Designing a minibinder against an XRE family regulator

The target was an XRE family transcriptional regulator from Burkholderiaceae.

Target sequence, possibly a single domain of the protein: MKAVGVVPEELIRQVGMAIAGQRKAAGFTQARVADAIGLEKETVSRIENGVIAPTIHRLGQFAELFSCPLSALLGDYRGGAGEDAGAIAAQIGDLPRDDRRAILRIITDVAAIAREREILRTRVDAAGKREAERERAEIEAAVSAAPRRPRARQKL

Starting binder sequence: SMIEEFAEKAERMKREGSSAEELSALALQVVVYEVRSDLNEKENESLFHIFVFLFRLVRKKEQ

Structure prediction before any mutation:
């Protein structure tokens, strides 16, 4: 059955790649995932490599284990990171290997900065409100002295 | 078969422009069927494609 114009093998492969990506981002090995949700390691490997499709029930287990939304596993990459990766590959593919590596390093560093900004923004929005209210009076008193860098070690 | 009926209904609902709520209801029926049924690998793959088809349709309508 081909409901969205994507061939069955391509869809299964796309989802498998997304599972592998989320697993790595969450810091899990295939063996740990298998133990956590009751599969064999080989089955997890086959799912990630697009050899077999996961059951829908297992998709929910993956999403919960990786603390990601189901859309992170099933979303259409055409408008997201996958499309951007293709555009990048097209621009740098004819460059020498050393130049491609340098560009990858730059991309990696910029992505890390962007990721940190997003994490910080999310923390401030979700958690900081509760803590900020609790500490408002104390912080105002402490900060009114306009502390510079803490004098961590007297004078360095 | 039930799986063929799911596929036909999903395609019809796409053609008719069914609401996200109606599409989500069908997606839920697909999940319930999968949990309650002993399915072979081919049947499981078919349900997988139907579910992803519905999931993506729901997301398009909620954008």
């Amino acid at each position: 059955m081909k409901a969205v114009g994507v061939v069955p093998e391509e869809l299964i492969r796309q989802v498998g790649m997304a599972i592998a990506g989320q697993r790595k981002a969450a810091g899990f090995t295939q063996a740990r995932v298998a133990d956590a949700i009751g599969l064999e390691k080989e089955t997890v490997s086959r799912i990630e490599n697009g050899v077999i499709a996961p059951t829908i029930h297992r998709l929910g287990q993956f999403a919960e284990l990786f603390s990601c939304p189901l859309s992170a596993l099933l979303g259409d990459y055409r408008g997201g990171a996958g499309e951007d990766a293709g555009a990048i590959a097209a621009q740098i593919g004819d460059l020498p290997r050393d130049d491609r590596r340098a560009i990858l390093r730059i991309i990696t560093d910029v992505a890390a900065i962007a990721r940190e900004r997003e994490i910080l923004r999310t923390r401030v929005d979700a958690a900081g409100k509760r803590e900020a209210e609790r500490e408002r009076a104390e912080i105002e008193a402490a900060v009114s002295a306009a502390p510079r860098r803490p004098r961590a070690r007297q004078k360095l | 078969s039930m799986i063929e009926e799911f596929a036909e209904k999903a395609e019809r609902m796409k053609r008719e422009g069914s609401s996200a709520e109606e599409l989500s209801a069908l997606a839920l029926q697909v999940v319930v069927y999968e949990v309650r049924s002993d399915l072979n690998e081919k049947e499981n793959e078919s349900l997988f494609h139907i579910f992803v088809f519905l999931f993506r349709l729901v997301r398009k309508k909620e954008q």

All structures and outcomes described here are computed predictions, and none has been checked by experiment.

The first step made the substitution Glu34Met in the binder's second helix. The glutamate lay against target Thr55 and Ile56, and it formed hydrogen bonds with Thr55 and the backbone of Ile56 and His57. Predicted affinity fell, and the variant had no reliable binding pose. Methionine probably could not replace the carboxylate as a partner for backbone amides. The starting design remained the template, the best design so far and the basis for the next step.

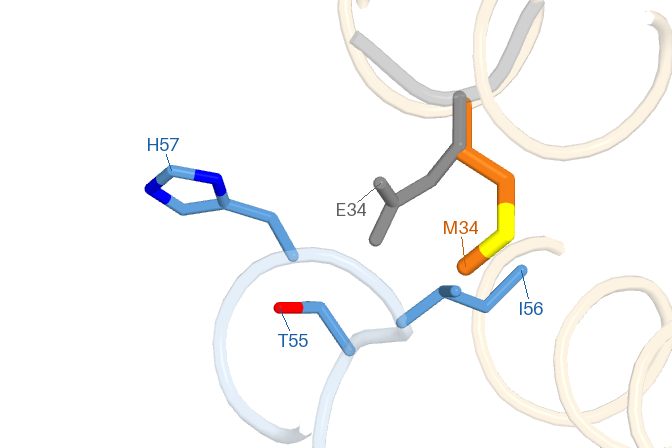
Glu34Met overlaid on the template's pose, with the old side chain in gray, the new one in orange, and target Thr55, Ile56 and His57 in blue. The close-ups each come from a single predicted structure, whose polar contacts are dashed; the text follows the consensus of the predictions, so the two can differ.

The second step, Glu5Arg, reversed a charge in the first helix, where the glutamate had no lasting contact with the target. Predicted affinity rose, and the variant became the template. The arginine made no lasting contact either, but binder Arg56 gained a hydrogen bond to the backbone of target Gly75. The effect was presumably indirect, perhaps through the binder's charge distribution.

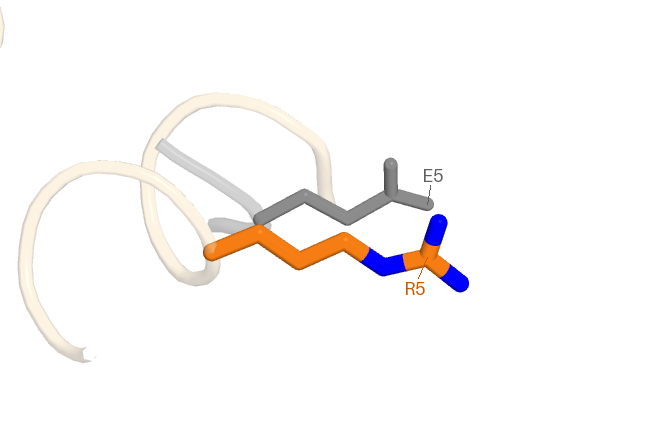
Glu5Arg, with no target residue near enough to show.

Ser24Ala came next, removing a hydroxyl from a second-helix residue that did not engage the target. This lowered predicted affinity, so serine stayed. Alanine was likewise out of contact, and the interface offered no explanation.

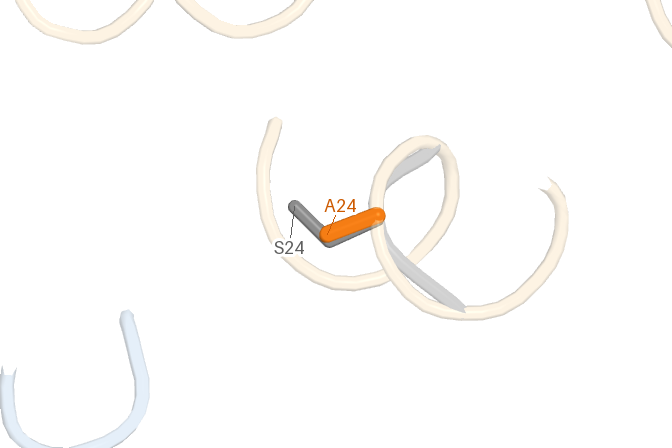
Ser24Ala, with the earlier binder overlaid on the variant's pose and no target residue nearby.

The fourth step combined Phe51Val and Arg59Glu in the third helix. The phenylalanine sat against target Ile56, Leu70 and Leu74, and the arginine against target Ser71. Predicted affinity fell sharply, and the pair was discarded. No dependable pose emerged. Valine may have been too short to cover the hydrophobic patch, and its branched side chain suits helices poorly, but the charge reversal could also have contributed.

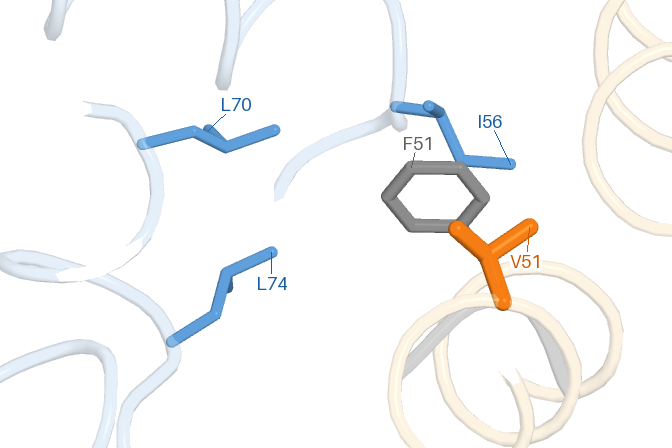
Phe51Val overlaid on the template's pose, beside target Ile56, Leu70 and Leu74.

Glu11Met altered a first-helix residue that touched target Ala3 and Val4 and was hydrogen-bonded to the Val4 backbone. Predicted affinity dropped, and glutamate was kept. The variant could not be placed on the target with confidence, possibly because a polar link to the target's N-terminal segment had been removed.

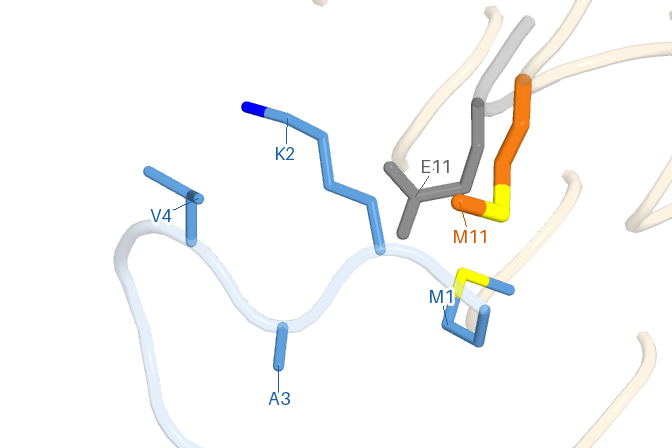
Glu11Met beside target Met1, Lys2, Ala3 and Val4.

One helical turn away, Ala7Phe enlarged a residue that only grazed target Val4. Predicted affinity fell, leaving the template as it was. The ring reached target Met1 and Lys2, but binder Glu11 lost its packing and hydrogen bond with target Val4. The added bulk may have pushed this loop into a less favorable position.

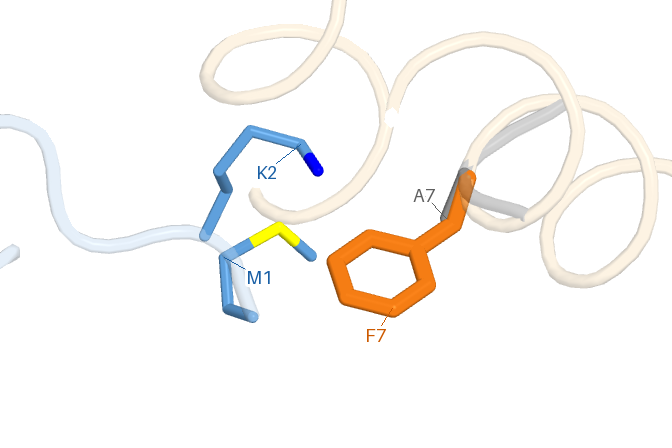
Ala7Phe near target Met1 and Lys2, with the earlier binder overlaid on the variant's pose.

The seventh step, Leu28Glu, put a charge in place of a second-helix leucine that had no persistent target contact. Predicted affinity rose sharply, and the substitution joined Glu5Arg in the template. The glutamate also stayed clear of the target. Elsewhere, binder Ile50 picked up target Met1, while binder Glu11 lost its hold on target Val4. These shifts did not explain so large a gain, although they suggested that the link to Val4 was dispensable.

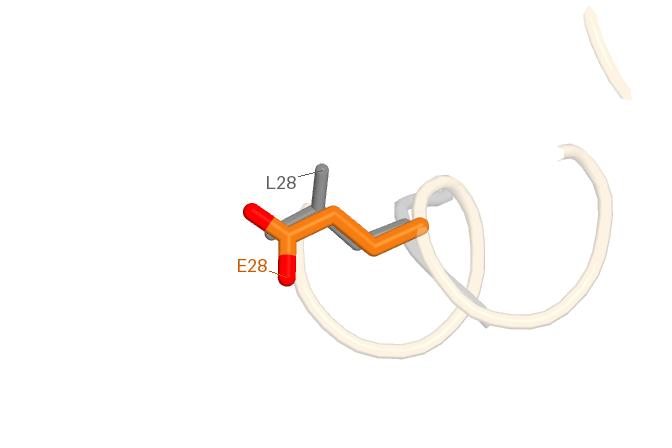
Leu28Glu, with no target residue close enough to draw.

Asn44Phe then placed an aromatic ring in the third helix, where asparagine had only brushed target Thr55. Predicted affinity was essentially unchanged, and the template was retained. The ring packed against Thr55, but binder Ile50 lost target Met1, so a gain and a loss may have offset each other.

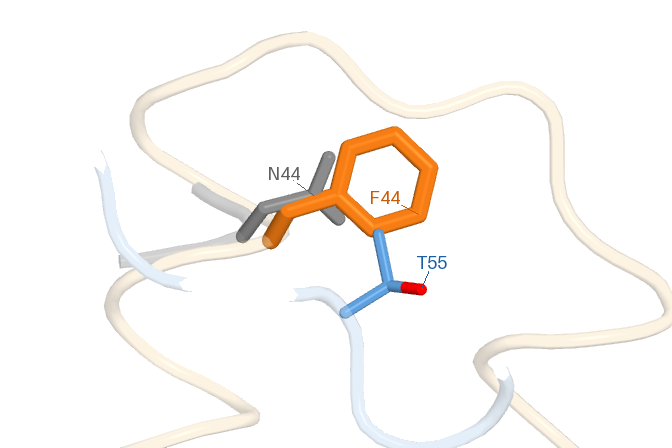
Asn44Phe beside target Thr55.

The ninth step shortened two side chains with Glu11Asp and Phe51Ala. The glutamate touched target Ala3, and the phenylalanine covered target Ile56, Leu70 and Leu74. Predicted affinity fell, and neither substitution was kept. Aspartate still touched Ala3, whereas alanine reached only Ile56. Binder Val31, Val52 and Arg56 gained contacts with target Ile56, Val15 and Leu11, respectively, but binder Phe48 lost target Ile12, binder Phe55 lost target Ser71, and the hydrogen bond to target Gly75 disappeared. Uncovering the target's leucines was a plausible cause, though the two substitutions were not separated.

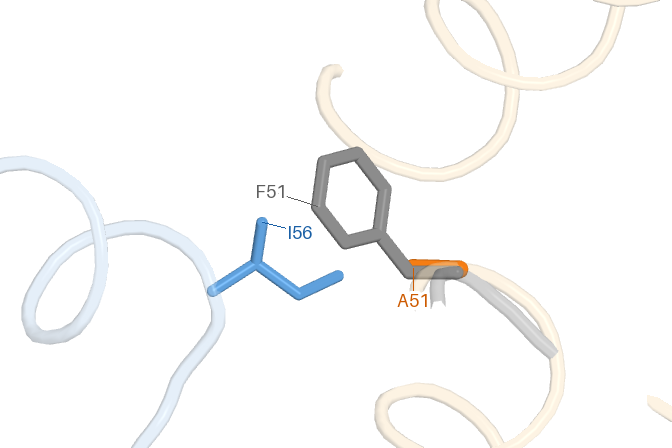
Phe51Ala near target Ile56, with the earlier binder overlaid on the variant's pose.

Val30Ile added one carbon to a second-helix residue in marginal contact with target Ile56. Predicted affinity held level, and valine stayed. Isoleucine touched Ile56 just as lightly, so the extra carbon apparently buried little surface.

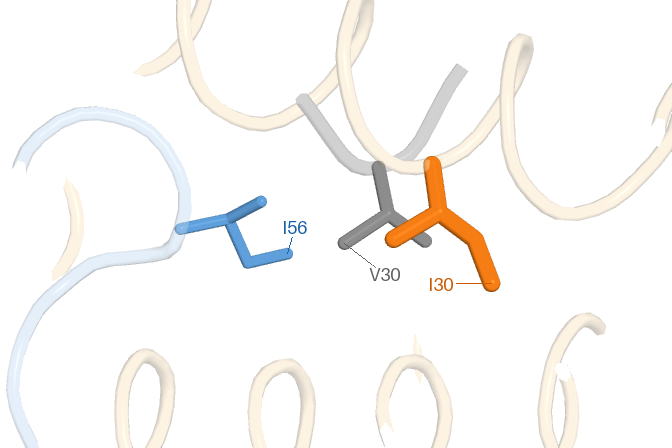
Val30Ile beside target Ile56.

Phe55Lys and Arg56Leu were introduced together in the third helix. The phenylalanine rested on target Leu70, Ser71 and Leu74. The arginine lay against target Asp76 and donated hydrogen bonds to target Gln14 and the backbone of Leu74 and Gly75. Predicted affinity fell, and the pair was set aside. The binder took a different pose, with both new residues on target Ile113 and the lysine in a salt bridge with target Glu116. Losing the ring and the hydrogen bonds together probably made the original site less attractive.

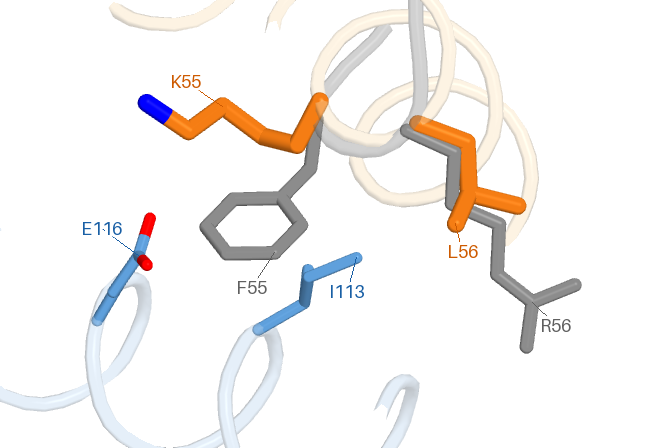
Phe55Lys and Arg56Leu near target Ile113 and Glu116, with the earlier binder overlaid on the variant's pose.

The twelfth step paired Asn44Phe with His49Val in the same helix. The asparagine skimmed target Thr55, and the histidine lay against target Leu11 and Ile12. Predicted affinity rose, and both substitutions entered the template. The phenylalanine packed against Thr55, and the valine against target Met1, Pro8 and Leu11. Binder Glu11 recovered its packing and hydrogen bond with target Val4, and binder Phe51 reached target Leu59. Because Asn44Phe alone had been neutral, the gain appeared to require His49Val, either by itself or in combination. A compact nonpolar side chain probably suited this hydrophobic surface better than histidine did.

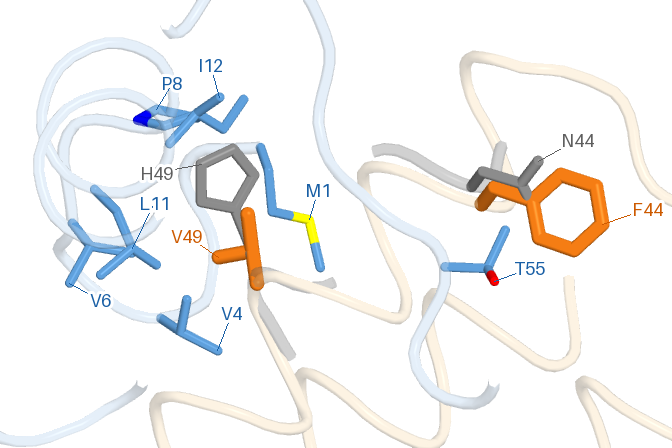
His49Val and Asn44Phe with target Met1, Val4, Val6, Pro8, Leu11, Ile12 and Thr55.

Glu34Leu and Phe51Val followed as a pair. The glutamate touched target Thr55 and Ile56 and bonded to the backbone of Ile56 and His57, while the phenylalanine contacted target Ile56, Leu59, Leu70 and Leu74. There was a large fall in predicted affinity, and the template stood. The variant had no well-defined pose. It had probably lost both a polar anchor and hydrophobic packing, in unknown proportions.

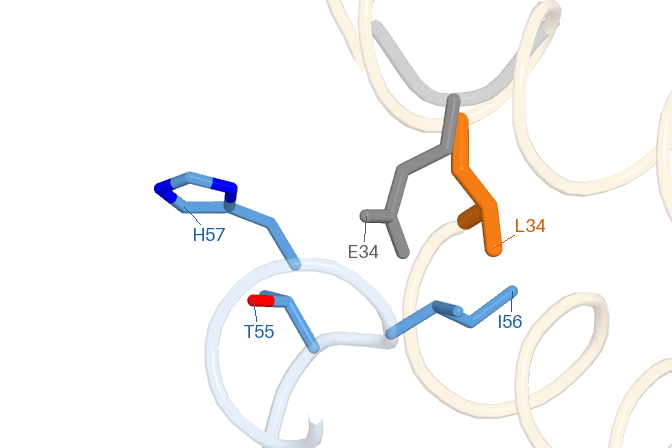
Glu34Leu overlaid on the template's pose, beside target Thr55, Ile56 and His57.

Phe51Tyr added a hydroxyl to the same ring, seated among target Ile56, Leu59, Leu70 and Leu74. Predicted affinity scarcely moved, and phenylalanine was retained. Tyrosine kept these contacts except for Leu70, suggesting that either aromatic ring could cover enough of the patch.

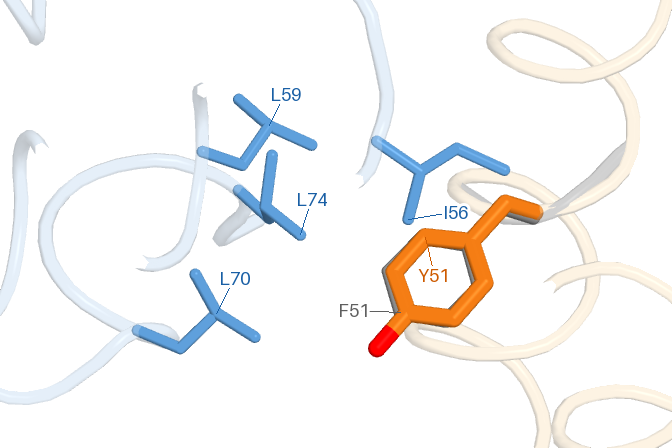
Phe51Tyr among target Ile56, Leu59, Leu70 and Leu74.

In the fifteenth step, Arg59Asn shortened and neutralized a side chain that leaned on target Ser71. Predicted affinity stayed about the same, so the substitution was not adopted. The pose shifted, asparagine only grazed target Ser71 and Arg136, and binder Glu11 lost its hydrogen bond to target Val4. The arginine's length and positive charge therefore seemed to matter little.

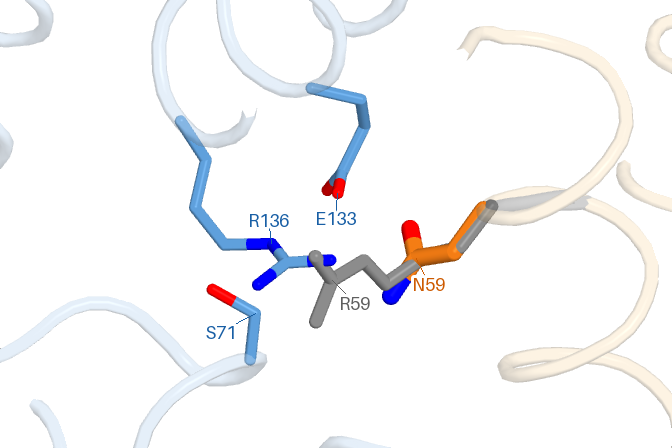
Arg59Asn near target Ser71, Glu133 and Arg136, with the earlier binder overlaid on the variant's pose.

Phe44His exchanged the ring lying on target Thr55 for a smaller, more polar one. No clear change in predicted affinity followed, and phenylalanine stayed. Histidine also packed against Thr55, consistent with a tolerant position.

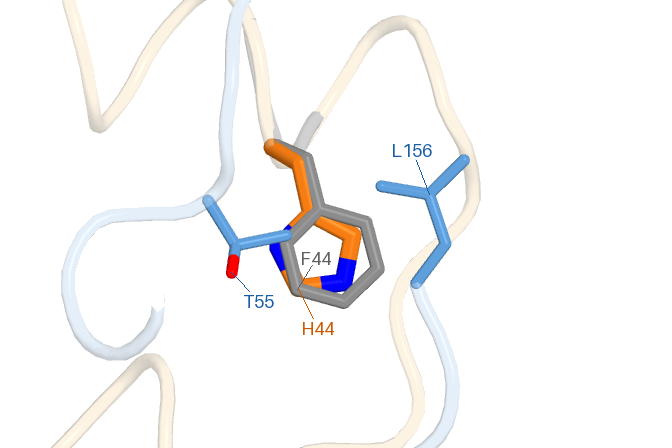
Phe44His near target Thr55 and Leu156, with the earlier binder overlaid on the variant's pose.

Glu34Thr put a short polar residue in place of the glutamate that touched target Thr55 and bonded to the backbone of target Ile56 and His57. Predicted affinity fell steeply, and glutamate was kept. As with methionine and leucine here, no reliable pose was found. Polarity alone appeared insufficient, probably because the site called for glutamate's reach and charge.

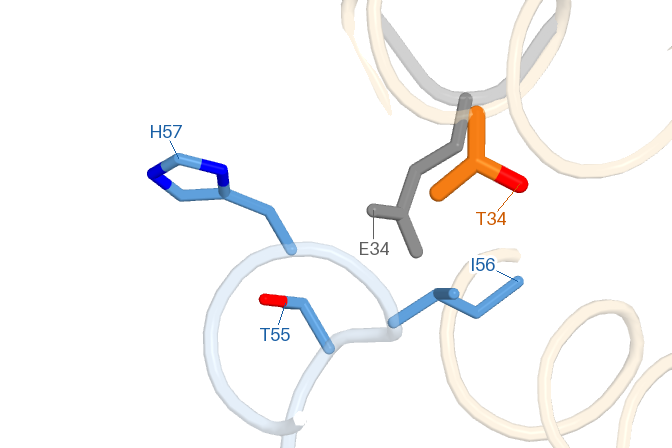
Glu34Thr overlaid on the template's pose, beside target Thr55, Ile56 and His57.

Ile3Pro changed a residue near the start of the first helix that lightly touched target Met1. Predicted affinity fell by a wide margin, and the variant was rejected. Proline made no lasting target contact, binder Ser46 lost target Met1, and binder Phe53 lost target Val4. Its rigid ring may have disturbed the helix or its packing, and with it the surface holding the target's N-terminus.

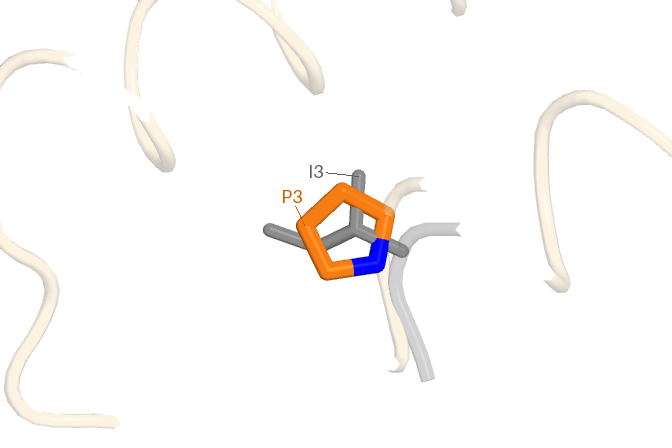
Ile3Pro, with the earlier binder overlaid on the variant's pose and no target residue nearby.

The best design overall was the template from the twelfth step, carrying Glu5Arg, Leu28Glu, Asn44Phe and His49Val. Its predicted affinity was far above that of the starting binder, and its interface was modelled with confidence.

Final binder sequence: SMIERFAEKAERMKREGSSAEELSALAEQVVVYEVRSDLNEKEFESLFVIFVFLFRLVRKKEQ

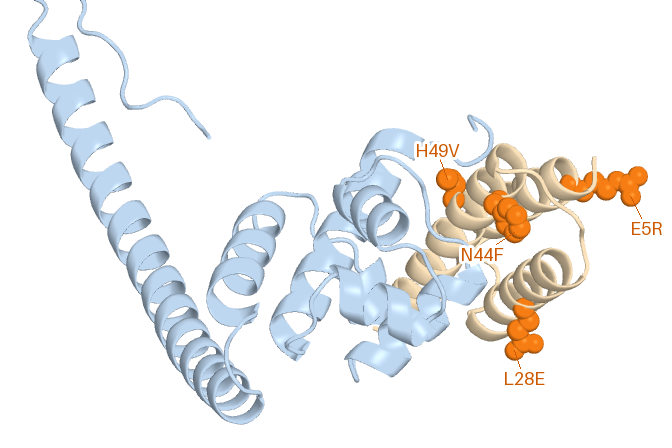
The final complex, with the target in pale blue, the binder in pale orange, and side chains that differ from the start as orange spheres.

Against this target, the predictions favored a binder whose third helix presented a broad hydrophobic face. Binder Phe48 covered target Leu11, Ile12, Val15, Ala53, Pro54 and Leu59, although it was never varied. Binder Phe51 and Phe55 covered the patch around target Leu70 and Leu74, with tyrosine an acceptable alternative at position 51. Smaller nonpolar residues, binder Val49, Ile50 and Val52, met the surface formed by target Met1, Pro8 and Leu11.

Around that face, the predictions favored polar groups able to reach the target's backbone. The clearest case was binder Glu34, at target Ile56 and His57. Binder Arg56, changed only together with Phe55, bonded to target Gln14, Leu74 and Gly75 and formed a salt bridge with target Asp76. Glutamate was preferred to methionine at binder position 11, while positions 30, 44 and 59 tolerated the single substitutions tried. Binder Arg5 and Glu28 were favored despite having no steady target contact. The predictions argued against replacing Glu34, giving up the aromatic rings at binder positions 51 and 55, or introducing a bulky ring at position 7, alanine at position 24 or proline at position 3.